# Mutations at the interface of a minibinder with an Acinetobacter DUF892 family protein

The binder covered a helical face of a DUF892 family protein from Acinetobacter, where aliphatic and aromatic side chains lay among polar and mostly acidic charged residues. It was a 72-residue minibinder that met this surface with three helices.

Target sequence: MNAKVQIQLSEQLIPFYSVADIISAYSLASESAIQLRTLTNQISKATVFVKAYAEENKVDSTIFAELENLIVISHQLANSQADTYGLELKRHKQEPDDQYNAGDLHDAYSLAYENTSWLQTMFYQIKDEAEIVKDAVKQNIHSAVFGGLDNLIHIAAYLADNHSNTFDVEREKYEAAWEVSKND

Starting binder sequence: SARRDFYMAIQVQASVEAVKEILKKYSLEEGKEKLRKYIARFSKIAEESKDPREKQFFESLAARLKEVLAAM

In silico complex, binder last:
């Protein structure tokens, strides 16, 4: 049972946050995870294109297997992250608290930061594997054929880095706010 | 937090399930070889990571995949 308690804070500042602030955090995280999941699909399609080109040019297409497998793993990871944020959104929309504290926001942005960072690491693994494939087939296939794939991998890594930095800034902001509230 | 630890376990499990699904495409011996490569890849990421939470995630993933290999 949530009791509505109004605390007079005449000698200290304790920031209070609304359900809207929590929804905003998890919505931003959800949007980021969905965008990155979509990019894994685009990277997959670009990989299929290069693989088909390679098959037409006498390349054993099994050289692409590890790249394709890393993309599948990354897609599933992004999907699981998006589902997690969806569960948190549903929980807070259906059973909102009257007040949230800085620790609640810190926890939301910490989750978003770490999840996005792990997905970013996976995009670097995909980038490295794409370079291995490119080098392995260079006598049959001009590197320009990989241009679309290379661009999509770069965009995904860049976007993941941008999102993780945004979440890290918010995480540090609410960590500091939470530490202040505990010392009061 | 305990909630973030719970979600980490969910992310690890999702990654394990993706690998298990991938392994269905291979013979038993090819699947074991692929799985050893994934274990090595994720272990290396964990060893090189300076972020304790990232290290924990990839160590957990590698450990779970070692269990999958042992059961094969």
């Amino acid at each position: 049972m949530n009791a509505k308690v109004q605390i007079q804070l005449s000698e200290q500042l304790i920031p209070f946050y609304s359900v809207a602030d929590i929804i905003s955090a998890y919505s931003l995280a959800s949007e980021s995870a969905i965008q990155l999941r979509t990019l894994t699909n685009q990277i997959s399609k670009a990989t299929v294109f290069v693989k088909a080109y390679a098959e037409e040019n006498k390349v054993d297409s099994t050289i692409f297997a590890e790249l394709e497998n890393l993309i599948v793993i990354s897609h599933q990871l992004a999907n699981s992250q998006a589902d997690t944020y969806g569960l948190e959104l549903k929980r807070h929309k259906q059973e909102p608290d009257d007040q949230y504290n800085a620790g609640d926001l810190h926890d939301a942005y910490s989750l978003a930061y770490e999840n996005t960072s792990w997905l970013q690491t996976m995009f670097y693994q995909i980038k490295d594997e794409a370079e291995i494939v490119k080098d392995a087939v260079k006598q049959n296939i001009h590197s320009a054929v990989f241009g679309g794939l290379d661009n999509l991998i770069h965009i995904a890594a860049y976007l993941a880095d941008n999102h993780s930095n945004t979440f890290d800034v918010e995480r540090e902001k609410y960590e500091a706010a939470w530490e202040v509230s505990k010392n009061d | 937090s305990a909630r973030r630890d719970f979600y980490m376990a969910i992310q690890v499990q999702a990654s394990v399930e993706a690998v298990k699904e991938i392994l269905k495409k291979y013979s038993l011996e090819e699947g074991k070889e692929k799985l050893r490569k994934y274990i090595a890849r994720f272990s290396k990421i964990a060893e090189e990571s300076k972020d304790p939470r990232e290290k924990q995630f990839f160590e957990s993933l590698a450990a779970r995949l070692k269990e999958v290999l042992a059961a094969m």

All structures and binding changes described here were computed, and none was measured in the laboratory. Each round made one mutation in the baseline, the best design up to that point.

## Round 1: Lys34→His

Next to the starting design, the Lys34→His variant was predicted to bind better, and it became the baseline. Lysine in helix 2 had formed a salt bridge with target Glu66, whereas histidine only grazed target Ala65, Glu66 and Asn69. Binder Gln11 and Tyr38 also rearranged their contacts, but nothing clearly explained the gain.

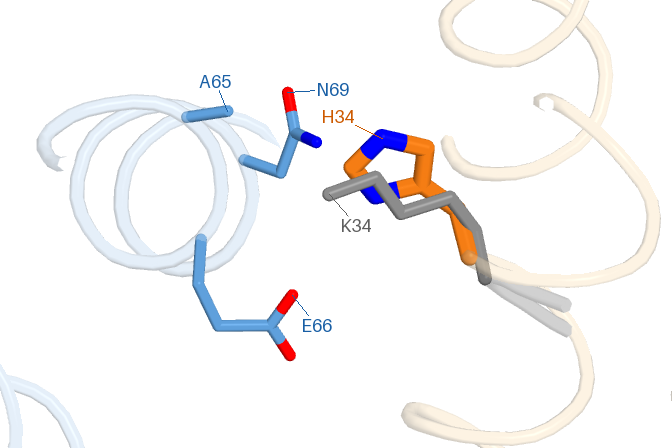
Lys34→His beside target Ala65, Glu66 and Asn69, with the old side chain gray, the new one orange and target residues blue. Throughout, dashed lines are the polar contacts of just the one model drawn; the text follows the consensus of the predictions, so the two can differ.

## Round 2: Ile10→Val

With Ile10→Val on the binder, predicted affinity roughly matched the baseline, which was retained. Either side chain in helix 1 merely brushed target Ser80, so the smaller residue probably had little to lose.

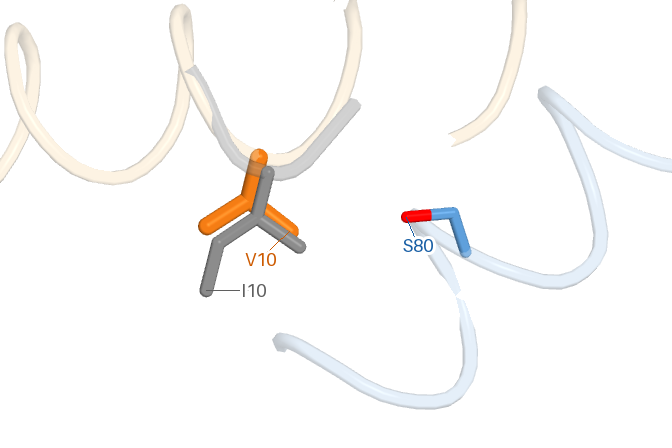
Ile10→Val beside target Ser80.

## Round 3: Gln13→Glu

For the Gln13→Glu variant, binding was expected to deteriorate, and the mutation was discarded. Neither residue at this helix 1 position made a lasting target contact. Added negative charge near an acidic surface may have been unfavorable, but the contacts did not establish a cause.

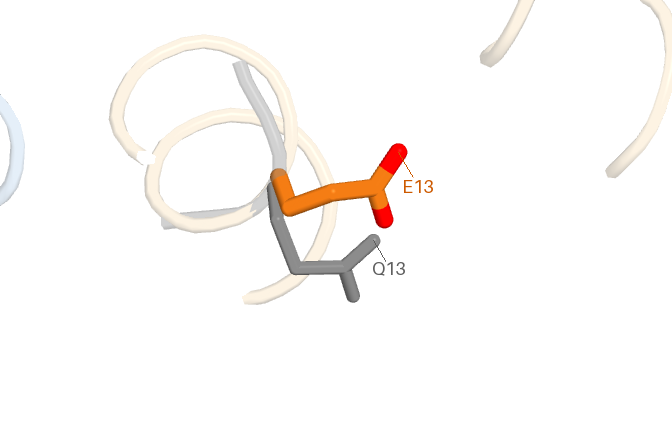
Gln13→Glu, with no target residue near enough to draw.

## Round 4: Ser15→Ile

The predicted effect of Ser15→Ile was to weaken binding, so serine stayed. Isoleucine in helix 1 packed against target Ile73 and Leu77, which serine had scarcely reached, but binder Ala18 lost its contact with target Ile73. The branched side chain may have crowded a closely fitted region.

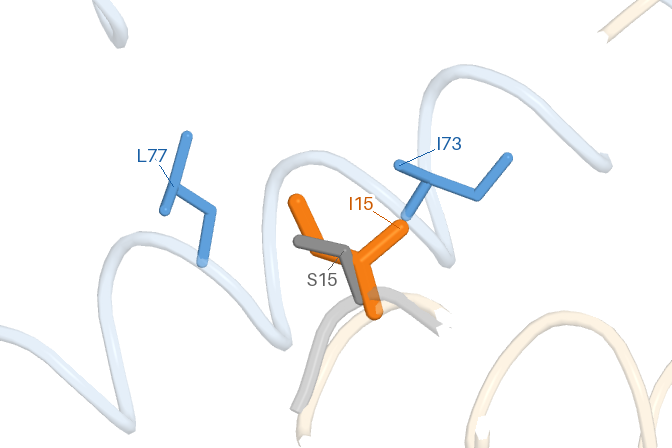
Ser15→Ile beside target Ile73 and Leu77.

## Round 5: Phe58→Ser

Compared with the baseline, the Phe58→Ser variant was predicted to bind far worse and was dropped. Phenylalanine in helix 3 had rested against target Thr121 and Met122, while serine held no stable contact. Removing the ring probably left this largely nonpolar patch uncovered.

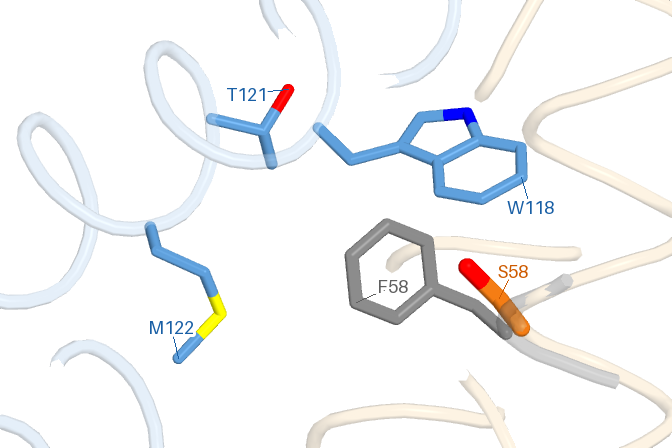
Phe58→Ser beside target Trp118, Thr121 and Met122.

## Round 6: Ile45→Asn

With Ile45→Asn, computed affinity decreased, and the baseline stood. Isoleucine in helix 2 had lain across target Thr121 and Gln125. Asparagine kept contact with Gln125 and added a hydrogen bond to it, but this apparently did not repay the lost packing against Thr121.

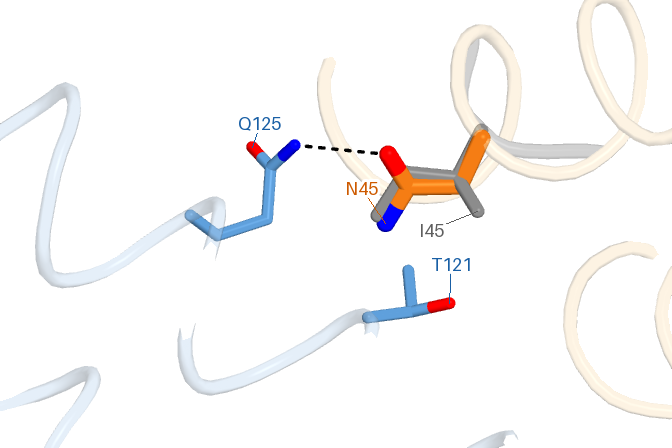
Ile45→Asn beside target Thr121 and Gln125.

## Round 7: Phe58→Leu

For the Phe58→Leu variant, modelled binding deteriorated, and phenylalanine was kept. Leucine failed to maintain the ring's contacts with target Thr121 and Met122. The penalty was smaller than with serine, suggesting that hydrophobicity helped but could not replace the reach of the ring.

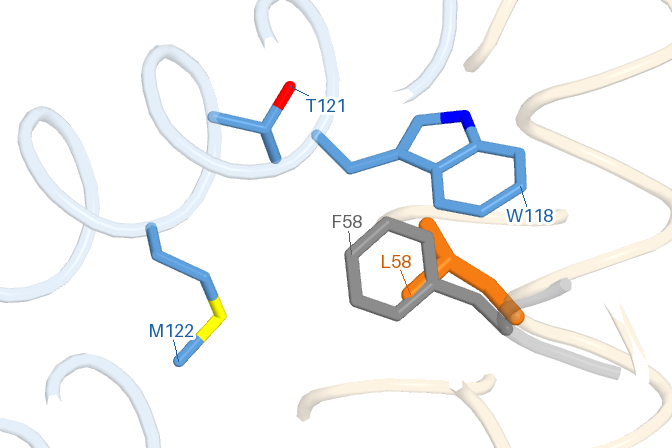
Phe58→Leu beside target Trp118, Thr121 and Met122.

## Round 8: Tyr38→Leu

What Tyr38→Leu did to predicted binding was strengthen it greatly, and it joined His34 in the baseline. Tyrosine in helix 2 had leaned on target Glu66 and Asn69, hydrogen bonding to the latter. Leucine instead met target Ile73, which binder Ala18, Val19 and Ile22 also contacted. Completing this hydrophobic cluster plausibly outweighed the lost hydrogen bond, although binder Gln11 also changed partners.

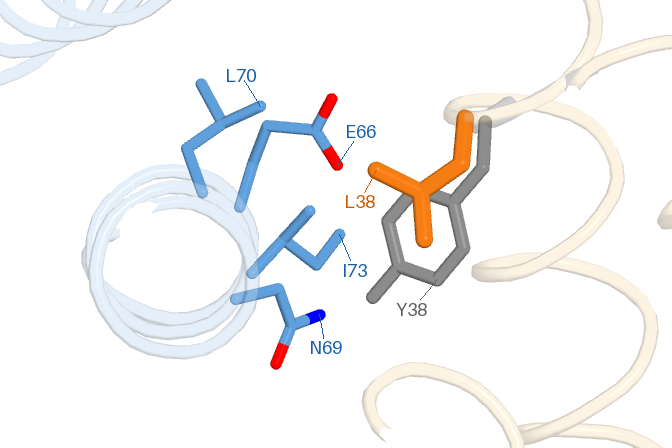
Tyr38→Leu beside target Glu66, Asn69, Leu70 and Ile73.

## Round 9: Glu54→Phe

Next to the new baseline, the Glu54→Phe variant was predicted to bind worse and was set aside. Glutamate in helix 3 had packed against target Trp118 and hydrogen bonded to target Thr121. Phenylalanine covered these residues and neighboring Ser117 but could not supply that bond. Binder Phe58 also lost contact with target Met122, possibly through crowding.

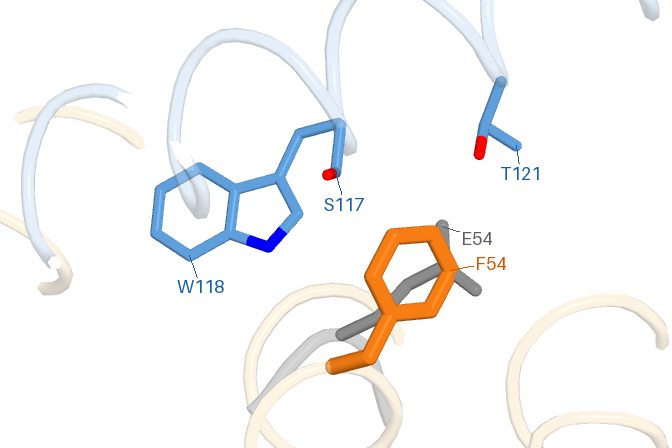
Glu54→Phe beside target Ser117, Trp118 and Thr121.

## Round 10: Arg53→Lys

With Arg53→Lys, computed affinity was about level with the baseline, so arginine remained. Its salt bridge from helix 3 to target Glu114 gave way to simple packing against the same residue. That bridge thus seemed dispensable, at least while a positive charge was retained.

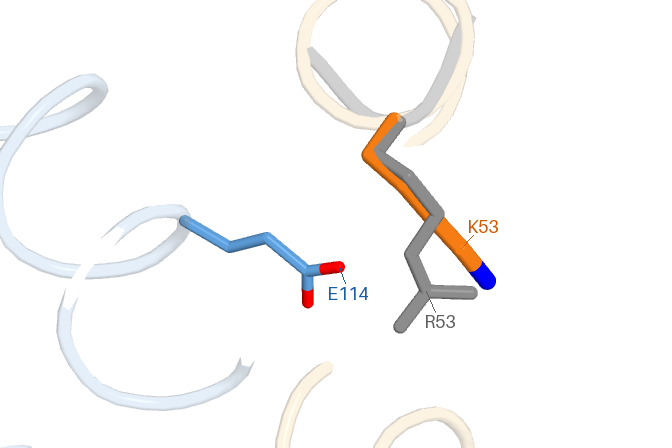
Arg53→Lys beside target Glu114.

## Round 11: Arg4→Tyr

For the Arg4→Tyr variant, binding was expected to worsen, and the mutation was rejected. Arginine in helix 1 had formed salt bridges with target Asp107 and Glu114 and lain along target Ser110 and Leu111. Tyrosine still met Asp107 and Leu111 and hydrogen bonded to the Asp107 backbone, but a neutral ring probably suited this acidic patch less well. Binder Ser1 also lost its hydrogen bond to target Asp107.

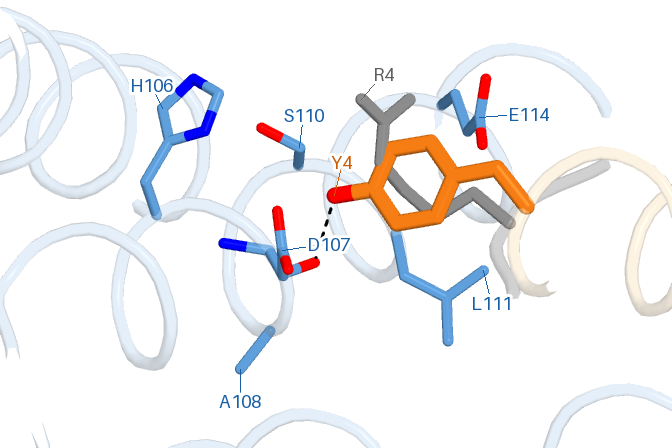
Arg4→Tyr among target residues including Asp107, Ser110, Leu111 and Glu114.

## Round 12: Arg41→Gln

The modelled effect of Arg41→Gln was to weaken binding sharply, and arginine was retained. Glutamine in helix 2 preserved the contact with target Leu70 and the hydrogen bond to target Gln125. It lost some packing and the salt bridges to target Glu66 and Glu129, which pointed to a need for a long, positively charged side chain.

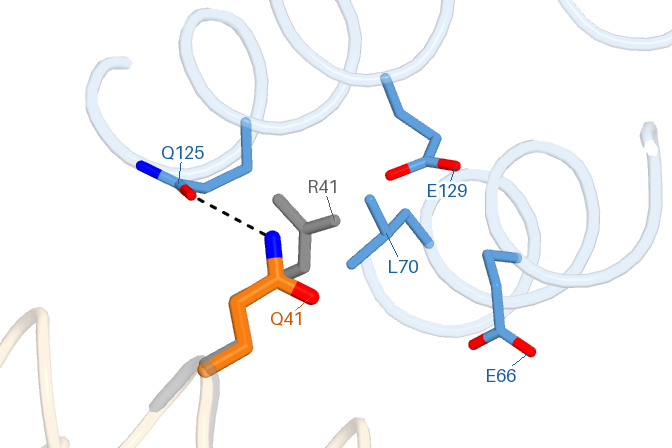
Arg41→Gln beside target Glu66, Leu70, Gln125 and Glu129.

## Round 13: Ile22→Tyr

Against the baseline, the Ile22→Tyr variant was predicted to bind far worse and was discarded. Isoleucine in helix 1 had nestled against target Asn69, Val72 and Ile73. Tyrosine reached target Glu68 and hydrogen bonded to it, but no longer met Ile73. As at binder position 38, aliphatic packing on target Ile73 appeared more valuable than a tyrosine's polar contact.

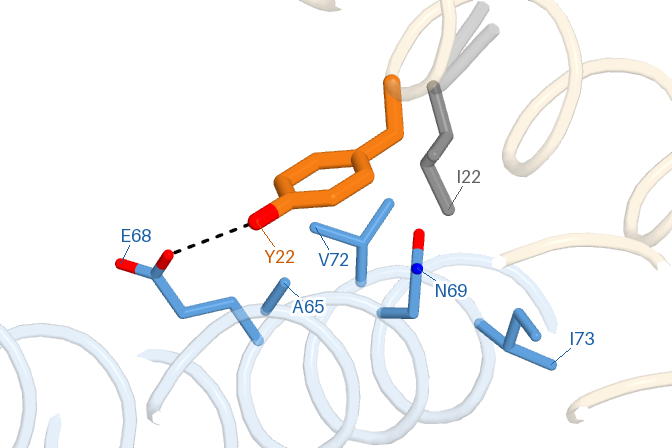
Ile22→Tyr beside target Ala65, Glu68, Asn69, Val72 and Ile73.

## Round 14: Ile45→Lys

With Ile45→Lys, predicted affinity fell, and the baseline was unchanged. Lysine kept contact with target Thr121 but lost target Gln125, the reverse of asparagine. Together, these variants suggested that isoleucine's advantage lay in spanning the site with a compact nonpolar side chain.

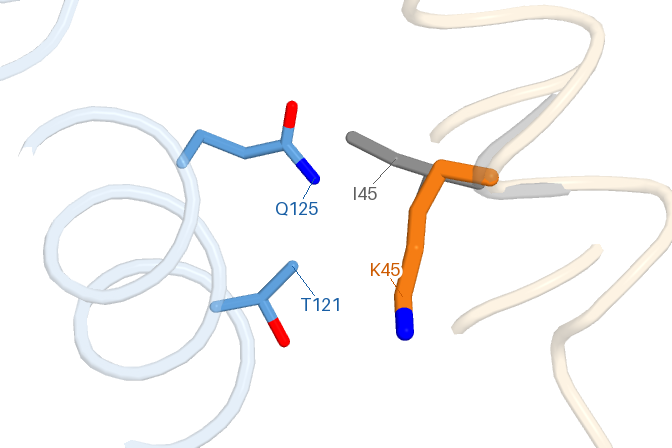
Ile45→Lys beside target Thr121 and Gln125.

## Round 15: Glu54→Leu

For the Glu54→Leu variant, computed binding deteriorated, so glutamate stayed. Leucine still lay against target Trp118 but lacked the hydrogen bond to target Thr121, and no other contacts changed. Since phenylalanine had also forfeited this bond, the polar group probably mattered.

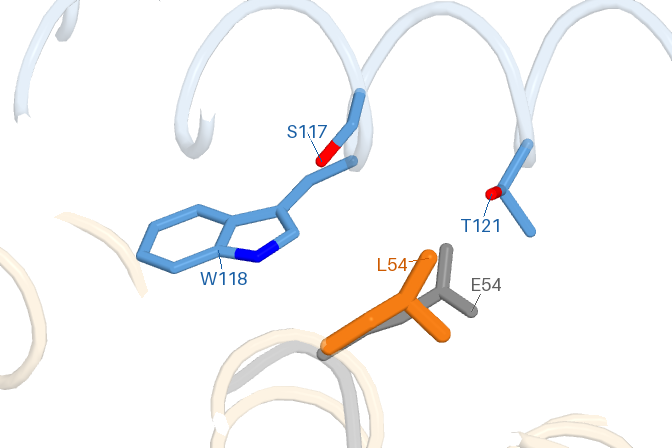
Glu54→Leu beside target Ser117, Trp118 and Thr121.

## Round 16: Phe57→Lys

What Phe57→Lys did to predicted binding was weaken it, and it was not carried forward. The ring in helix 3 had packed against target Leu77 and Trp118. Lysine kept Trp118 and hydrogen bonded to the backbone of target Glu114, which apparently did not compensate for leaving hydrophobic Leu77.

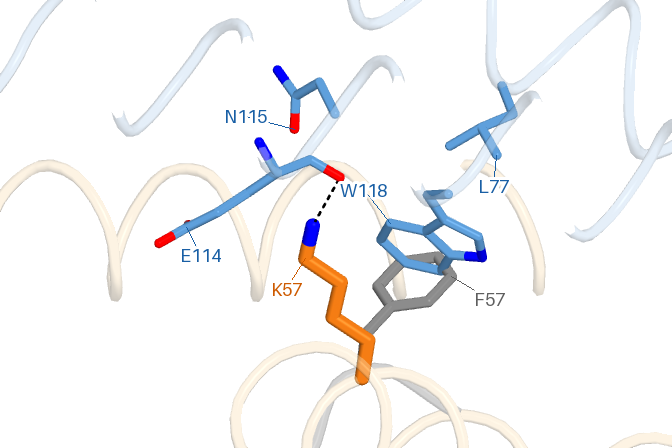
Phe57→Lys beside target Leu77, Glu114, Asn115 and Trp118.

## Round 17: Gln56→Glu

Next to the baseline, the Gln56→Glu variant was predicted to bind about equally well and was not adopted. Neither residue in helix 3 engaged the target consistently. Target Glu66 exchanged its salt bridge with binder Arg41 for contacts with binder His34 and Lys37. The same exchange had accompanied Ile45→Lys and Phe57→Lys, so it was unlikely to explain their losses alone.

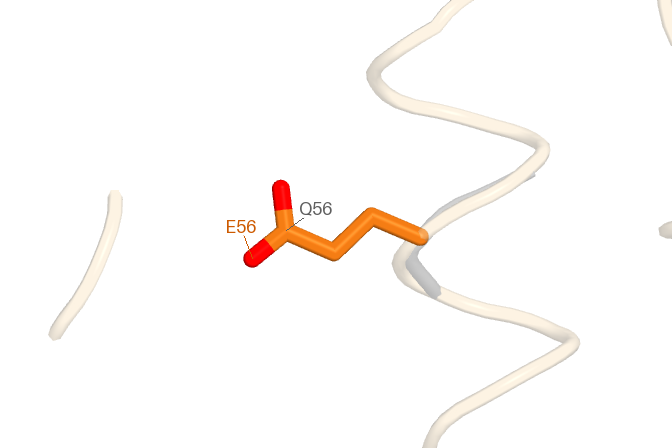
Gln56→Glu, with no target residue near enough to draw.

## The design carrying Lys34→His and Tyr38→Leu

The best design overall combined Lys34→His with Tyr38→Leu. It was predicted to bind far better than the starting design, and its interface was modelled with confidence.

Final binder sequence: SARRDFYMAIQVQASVEAVKEILKKYSLEEGKEHLRKLIARFSKIAEESKDPREKQFFESLAARLKEVLAAM

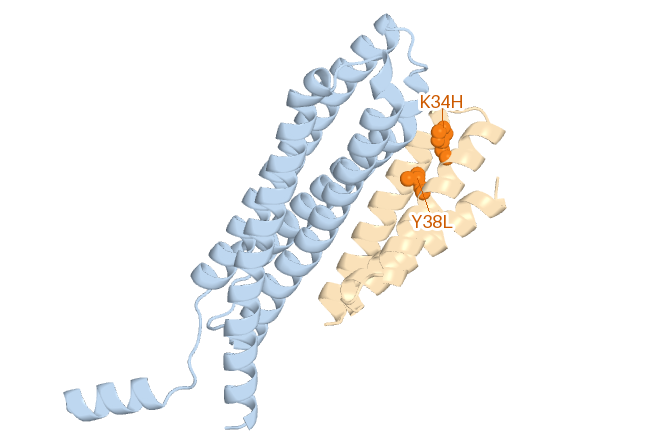
The final complex, with the target pale blue, the binder pale orange and the mutated side chains, His34 and Leu38, as orange spheres.

## What the target wanted from a binder

The predictions favored aliphatic side chains at binder positions 22 and 38, gathered on target Ile73, and isoleucine at 45, across target Thr121 and Gln125. They favored phenylalanine at 57, against target Leu77 and Trp118, and at 58, against target Thr121 and Met122. Around this packing, they preferred arginine at binder positions 4 and 41 to pair with target carboxylates, and glutamate at 54 to hydrogen bond with target Thr121. Histidine was preferred to lysine at binder position 34 for unclear reasons, while 10, 53 and 56 tolerated conservative mutations.

The predictions disfavored a bulkier residue at binder position 15, an acidic one at 13, neutral replacements for the arginines at 4 and 41, and hydrophobic ones at 54. Above all, they argued against giving up well-fitted nonpolar packing, even in exchange for a new hydrogen bond.